Mutating an antibody Fv against a Gilliamella tautomerase family protein

The target was a tautomerase family protein from Gilliamella: MPLIDIYYTNNNFESKRKIIADTVYSSLREILNVKEGAKFIYFHYFKSGDCITPEQLWDISYSNNFIFIKITMNKGRTQQSKLQLYYKIAEQISQQLDISIDDVAICLIENEPVNWSFGGGKMQFVA

The starting design was an antibody Fv: VH: QVQLQESGPGLVAPSQSLSITCTVSGFSLSNIHVNWVRQPPGKGLEWLGMITTSGGTFYNSALKSRLSISKDNSKSQVFLKMNSLHTDDTARYYCAREGYNALGYWGQGTTLTVSS VL: DIVLTQSPASLSASVGETVTITCRASGNIDLFLAWYQQKQGKSPQLLVYSASNLVDGVPSRFSGSGSGTQYSLKINSLQPEDFGSYYCQHHHFRISTFGGGTKLEIK

The two are predicted to dock like this:
Amino acid sequence: MPLIDIYYTNNNFESKRKIIADTVYSSLREILNVKEGAKFIYFHYFKSGDCITPEQLWDISYSNNFIFIKITMNKGRTQQSKLQLYYKIAEQISQQLDISIDDVAICLIENEPVNWSFGGGKMQFVA
Amino acid sequence: QVQLQESGPGLVAPSQSLSITCTVSGFSLSNIHVNWVRQPPGKGLEWLGMITTSGGTFYNSALKSRLSISKDNSKSQVFLKMNSLHTDDTARYYCAREGYNALGYWGQGTTLTVSS
Amino acid sequence: DIVLTQSPASLSASVGETVTITCRASGNIDLFLAWYQQKQGKSPQLLVYSASNLVDGVPSRFSGSGSGTQYSLKINSLQPEDFGSYYCQHHHFRISTFGGGTKLEIK
Repeated sequence: MPLIDIYYTNNNFESKRKIIADTVYSSLREILNVKEGAKFIYFHYFKSGDCITPEQLWDISYSNNFIFIKITMNKGRTQQSKLQLYYKIAEQISQQLDISIDDVAICLIENEPVNWSFGGGKMQFVA
Repeated sequence: QVQLQESGPGLVAPSQSLSITCTVSGFSLSNIHVNWVRQPPGKGLEWLGMITTSGGTFYNSALKSRLSISKDNSKSQVFLKMNSLHTDDTARYYCAREGYNALGYWGQGTTLTVSS
Repeated sequence: DIVLTQSPASLSASVGETVTITCRASGNIDLFLAWYQQKQGKSPQLLVYSASNLVDGVPSRFSGSGSGTQYSLKINSLQPEDFGSYYCQHHHFRISTFGGGTKLEIK
């Protein structure tokens, strides 16, 4: 079950939260076979002055449409599936929001089953 | 539906310049990158360069001094210009949109012949 | 600059045979490799991306594999529509290069 944090500064995306969430989660389901049901998706809006991001990183140019997607999940996915996931999310977000594909950045954070507790102080991923 | 279509002069004399236009539909040039590739008769594919969503350009190092890629987002057009043409520049020229983190969508190509 | 060497340059095979085409990179390309099919007089078509992922609609008899500097495209049970030219491509950020190609002909 992935934990998804989505960071943005363009206030016009407030009305697009459902589209963004559905796109990210459906990509995780299609590419990584994430099971339907438990969506843990948090949106983080930052007004001007609350967030500092570069105008350009290497040959990548960013705009006010910049979206940073942080996905935390258990380890075990291959480099191939990660590449597929990153492009799928970025392409679909670009299409759905009509923004540059370069404005979509992703960080995947992998951890161990023992690093999760979904309630009651228990480790639900440990059999 | 993503579509790309190349159009060019067909025949050009040596030492002159080439200008080819790629007209796209089904996506915005402000959102997705476009690449140029050529194929000489009976030979393989050669990557020429690309233009990013923001208008940044990158070129095959062997051809960089002669190439220029530009675009007009409002007209949905990408332009390839090549200077100082040689007969070796005779090829089919393609534009291609990125997809699948590769060249997922290709135009039909247009043939350029460089001959006196 | 990465150089891709495809082998063989040409290959004759019969319908129903299994063939393997290889692509060797001059340095580690970290699975950033694609395979294209080009039929005579047609534009290239993407078959495989990220070394082993099939594009939607590509028959499962195609498979890509490899890592580091060594990559392969395998075609099981060749069909008449599979004859043509095949190219590998490496893409690194904004720079791209193609292999020399492999022509697959009917025996």

All structures and effects on binding described here were inferred by computation, and none was observed in an experiment. Binder residues are marked HC for the heavy chain or LC for the light chain, and numbering runs sequentially along each chain instead of following an antibody scheme.

In the starting model, the heavy chain lay along target residues Asp98 to Asp102, where a loop runs into a helix. HC Asn31, in CDR-H1, hydrogen bonded to this stretch through both side chain and backbone. HC Ile32 and HC His33 rested against target Ile101, with the histidine also bonding to target Asp102, while HC Thr53 engaged target Ser100. Elsewhere, HC Phe58 lay against target Asp59, HC Arg97 formed a salt bridge with target Glu91, and HC Asn101 met target Tyr87.

The light chain covered the helical target residues Gln79, Gln80, Leu83 and Gln84, using CDR-L1, CDR-L2 and the framework residue LC Tyr49. From CDR-L3, LC Arg94 paired with target Asp59 and Asp102. This was the initial working design.

Trial 1 changed HC threonine 53 to serine in CDR-H2. The threonine had both hydrogen bonded to target Ser100 and packed against it. Predicted affinity fell. Serine kept the hydrogen bond but not the packing, and although HC Ser54 gained a bond to target Asp102, HC His33 lost its contact with target Ile101. Threonine's methyl group probably supplied a close fit that the hydroxyl alone could not.

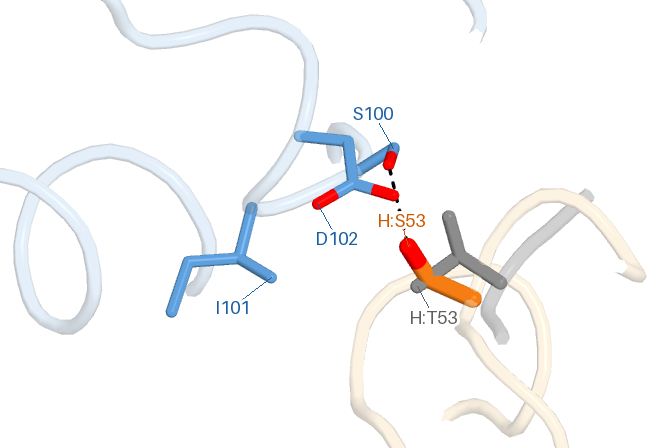
HC threonine 53 to serine, with the old side chain in gray, the new one in orange, and target Ser100, Ile101 and Asp102 in blue. The close-ups each come from a single predicted structure, whose polar contacts are dashed; some don't hold up in repeat predictions, and the text doesn't count them.

Trial 2 changed HC glutamate 98 to methionine, at a CDR-H3 position that had only grazed target Tyr87. The variant was far inferior by the score and could not be placed reliably on the target. So faint a contact did not explain the loss, though the glutamate may have helped to shape its own loop.

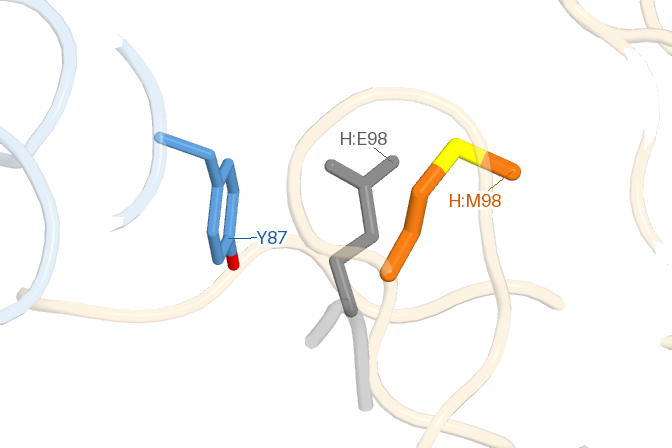
HC glutamate 98 to methionine near target Tyr87, with the variant overlaid on the earlier design's pose.

Trial 3 mutated HC tyrosine 100 to leucine, also in CDR-H3, where the ring had lightly brushed target Tyr87. The modelled interface deteriorated. Leucine made similarly little contact, and LC Phe93 came to rest on target Asp59. However, HC Asn31 lost its backbone bond to target Ser94 and its packing with target Asp98, and HC His33 drew away from target Ile101. The aromatic ring may have helped seat the heavy chain as a whole.

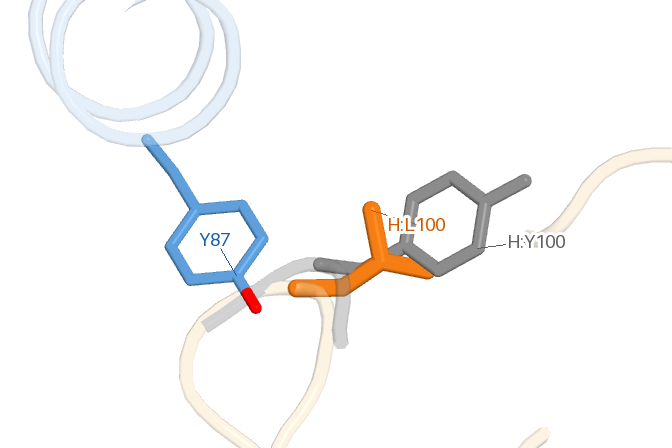
HC tyrosine 100 to leucine beside target Tyr87.

Trial 4 combined HC serine 28 to glycine, in CDR-H1, with LC serine 50 to leucine, in CDR-L2. The former had just reached target Asp98, and the latter target Gln80 and Leu83. The pair was predicted to be severely damaging, and no dependable binding pose emerged. Glycine might have loosened its loop, or leucine might have crowded the target helix, but their effects could not be separated.

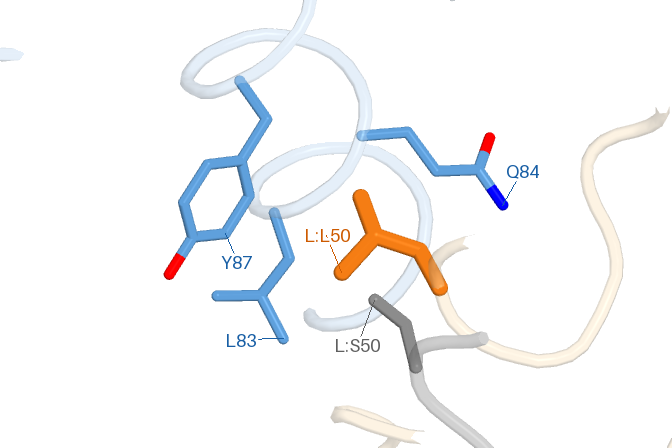
LC serine 50 to leucine, with target Leu83, Gln84 and Tyr87.

Trial 5 changed HC asparagine 31 to tyrosine. The asparagine had nestled against target Asp98, Ile99 and Ser100, hydrogen bonding to the aspartate and to the serine's backbone, while its own backbone bonded to target Ser94 and Ile101. Predicted affinity fell sharply, and the complex no longer had a well-defined arrangement. A large ring probably could not reproduce the short polar contacts of a compact amide.

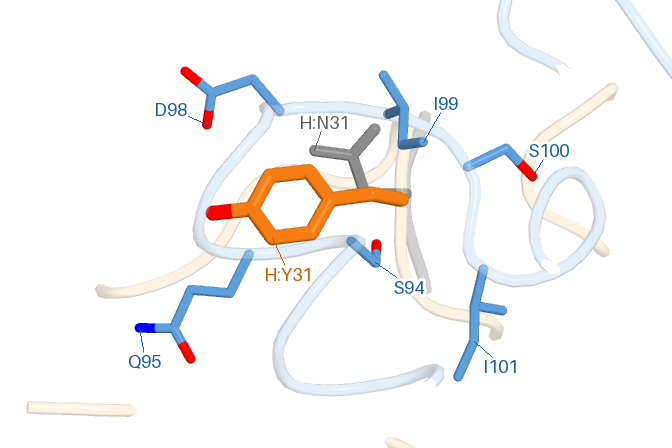
HC asparagine 31 to tyrosine among target Ser94, Gln95, Asp98, Ile99, Ser100 and Ile101.

Trial 6 changed HC threonine 53 to asparagine, replacing the hydroxyl and methyl that had met target Ser100 with an amide. This variant was predicted to bind much more weakly. Its placement was too uncertain to read contacts from. Taken with the serine result, it suggested that the position needed threonine's small, branched shape as well as a hydrogen bond.

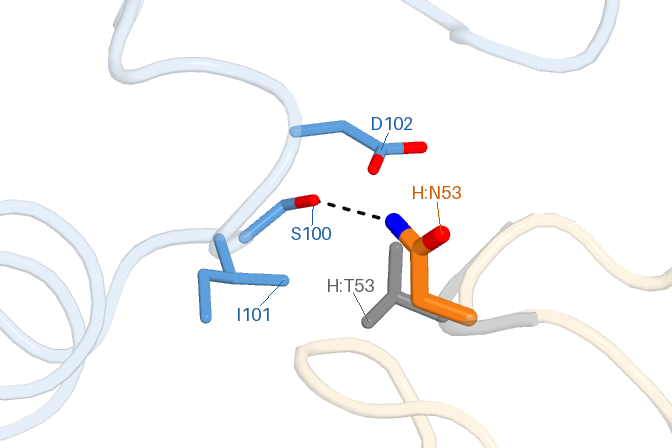
HC threonine 53 to asparagine beside target Ser100, Ile101 and Asp102.

Trial 7 paired LC leucine 31 to arginine with LC arginine 94 to leucine. The leucine, in CDR-L1, had lain against target Gln79 and Gln80, and the arginine had formed salt bridges with target Asp59 and Asp102. The modelled interface deteriorated badly, leaving no trustworthy pose. Removing a positive charge from between acidic side chains was a plausible cause, although the CDR-L1 mutation could also have contributed.

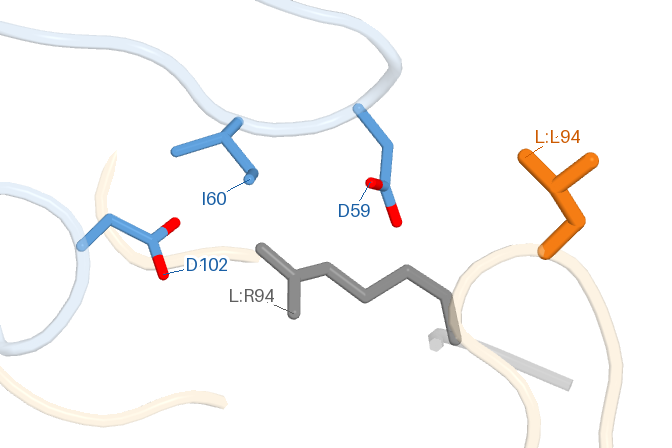
LC arginine 94 to leucine, with target Asp59, Ile60 and Asp102.

Trial 8 changed HC asparagine 31 to aspartate, a side chain of nearly the same shape as the one that had bonded to target Asp98 and the target Ser100 backbone. By the score it was far inferior, and the model did not settle on a binding mode. Aspartate lacks the amide's hydrogen bond donor and would have put a negative charge beside target Asp98. Matching the size was apparently not enough.

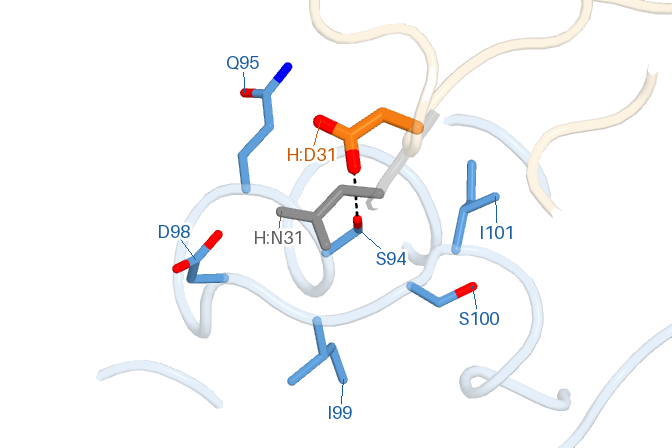
HC asparagine 31 to aspartate among target Ser94, Gln95 and Asp98 through Ile101.

Trial 9, still made from the starting design, combined HC isoleucine 32 to leucine with LC asparagine 53 to leucine. The isoleucine had packed against target Ile101, while the asparagine, in CDR-L2, had only skimmed target Gln80 and Gln84. Predicted affinity rose, and both mutations entered the working design. HC Leu32 kept the contact with target Ile101, and LC Leu53 now lay against target Gln84. Glutamine's methylene groups can support a nonpolar neighbour, which may explain the gain, but neither mutation was tested alone.

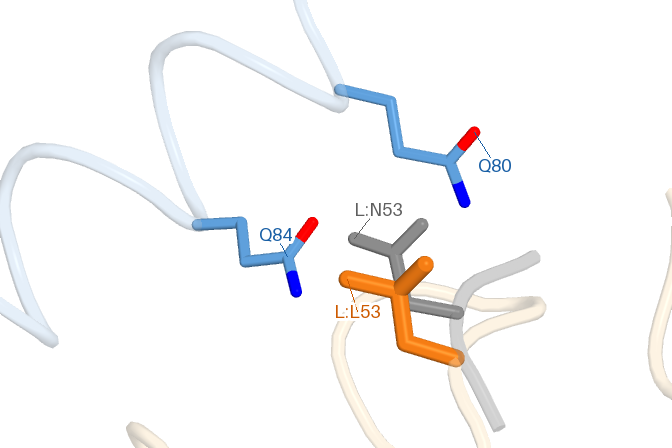
LC asparagine 53 to leucine beside target Gln80 and Gln84.

Trial 10 applied HC asparagine 31 to aspartate to the new working design, in which the asparagine still bonded to target Asp98 and the backbone of target Ser100 and Ile101. The mutation was again predicted to be highly damaging, with no reliable pose. The added leucines did not offset what was probably the same lost donor and charge repulsion.

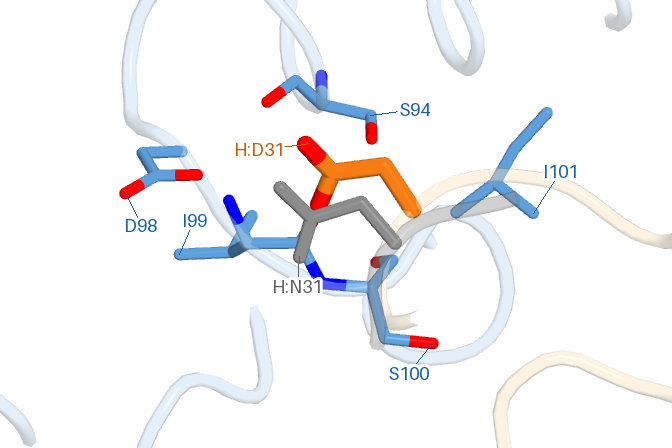
HC asparagine 31 to aspartate, overlaid on the earlier design's pose, with target Ser94 and Asp98 through Ile101.

Trial 11 changed HC glycine 99 to tryptophan in CDR-H3. The glycine had made only glancing contact with target Tyr87 and Glu91. The variant was predicted to bind more tightly and became the working design. Tryptophan itself scarcely touched target Tyr87, but neighbouring HC Tyr100 now packed against target Gln84 and Tyr87. Meanwhile, HC Asn101 gave up its packing with target Tyr87, as did HC Asn31 with target Ser100. The benefit seemed indirect: a bulky residue in place of flexible glycine may have shifted the loop so that its tyrosine met the helix.

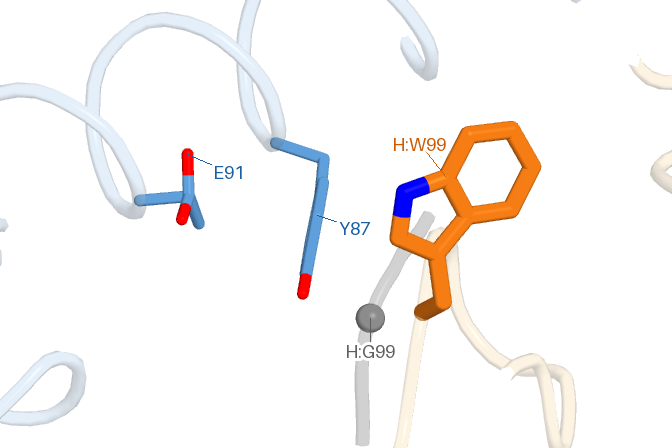
HC glycine 99 to tryptophan, with target Tyr87 and Glu91.

Trial 12 changed LC arginine 94 to proline. Besides its salt bridges to target Asp59 and Asp102, the arginine had packed against the former and bonded to its backbone. Predicted affinity fell, and the arginine was retained. Proline only brushed target Asp59, and HC His33 lost its packing with target Ile101. This single mutation supported the inference from trial 7 that the acidic patch favored a long, positively charged partner.

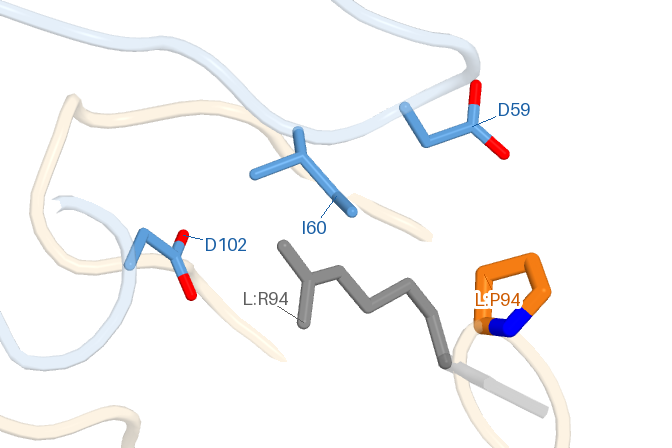
LC arginine 94 to proline beside target Asp59, Ile60 and Asp102.

Trial 13 made two CDR-H1 mutations, HC serine 28 to threonine and HC leucine 32 to valine. The serine had been at the edge of contact with target Asp98, and the leucine had rested on target Ile101. The result was far inferior by the score and was set aside. HC Thr28 gained a hydrogen bond to target Asp98, but HC Val32 made no consistent contact, HC His33 left target Ile101, and HC Asn31 exchanged packing with target Asp98 for target Ser100. New bonds also joined HC Thr53 to target Asp102 and HC Ser54 to target Ser61. The polar gains apparently did not repay the lost packing around target Ile101, though the shorter valine could not be blamed alone.

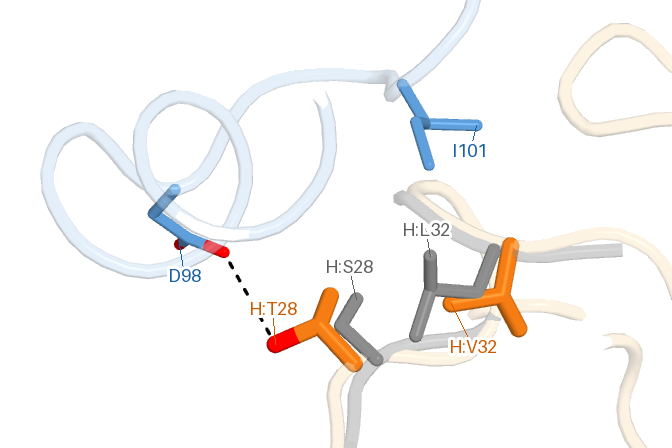
HC serine 28 to threonine and HC leucine 32 to valine, with target Asp98 and Ile101.

Trial 14 tested HC threonine 53 to asparagine in the current working design, where threonine still packed against and bonded to target Ser100. The modelled interface deteriorated greatly. Asparagine kept the bond without the packing, and HC His33 lost its contacts with both target Ile101 and Asp102. HC Asn31 regained packing with target Ser100, and LC Leu31 with target Gln79. As with serine, replacing the threonine seemed to unsettle the nearby histidine.

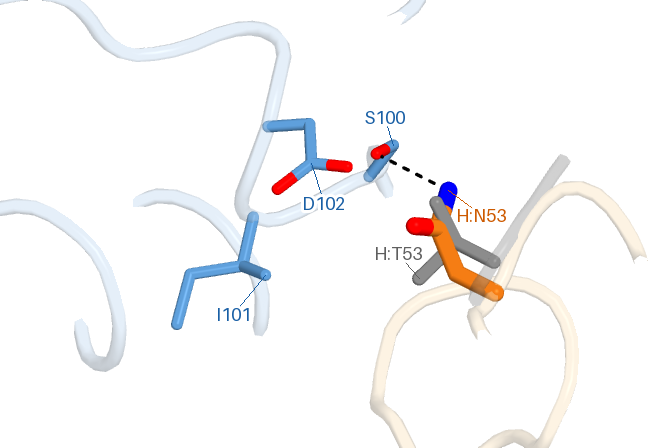
HC threonine 53 to asparagine, with target Ser100, Ile101 and Asp102.

The best design overall came from trial 11 and carried HC isoleucine 32 to leucine, HC glycine 99 to tryptophan and LC asparagine 53 to leucine. It was far superior to the start by the score, and its interface was modelled with confidence.

Its sequence was: VH: QVQLQESGPGLVAPSQSLSITCTVSGFSLSNLHVNWVRQPPGKGLEWLGMITTSGGTFYNSALKSRLSISKDNSKSQVFLKMNSLHTDDTARYYCAREWYNALGYWGQGTTLTVSS VL: DIVLTQSPASLSASVGETVTITCRASGNIDLFLAWYQQKQGKSPQLLVYSASLLVDGVPSRFSGSGSGTQYSLKINSLQPEDFGSYYCQHHHFRISTFGGGTKLEIK

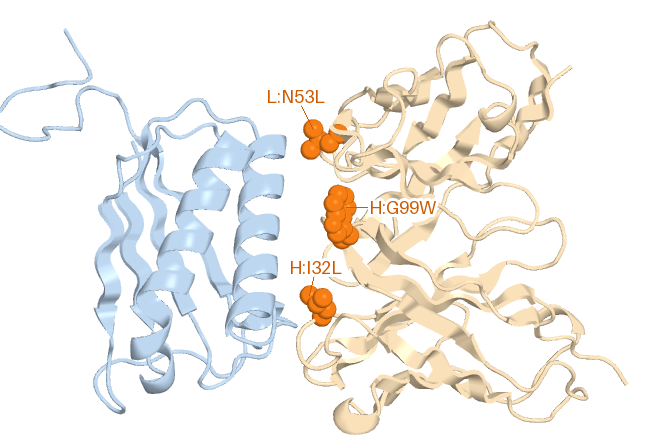
The final complex, with the target in pale blue, the binder in pale orange and the side chains that differ from the start as orange spheres.

Along target Asp98 to Asp102, the predictions favored a closely fitted set of side chains: a neutral amide at HC 31, leucine or isoleucine at HC 32 to reach target Ile101, and threonine at HC 53 against target Ser100. HC His33 was never mutated, but its packing with target Ile101 disappeared in every inferior variant whose contacts could be read. Target Asp59 and Asp102 were best served by arginine at LC 94.

Along the helix bearing target Gln80, Gln84 and Tyr87, the predictions favored more packing alongside the light chain's hydrogen bonds. That meant tyrosine at HC 100, tryptophan beside it at HC 99, and leucine at LC 53, which was introduced only together with HC Leu32. They disfavored a negative charge or large ring at HC 31, serine or asparagine at HC 53, methionine in place of HC Glu98, loss of the charge at LC 94, and the combination of HC Gly28 with LC Leu50. They also argued against gaining hydrogen bonds at the cost of nonpolar contact with target Ile101.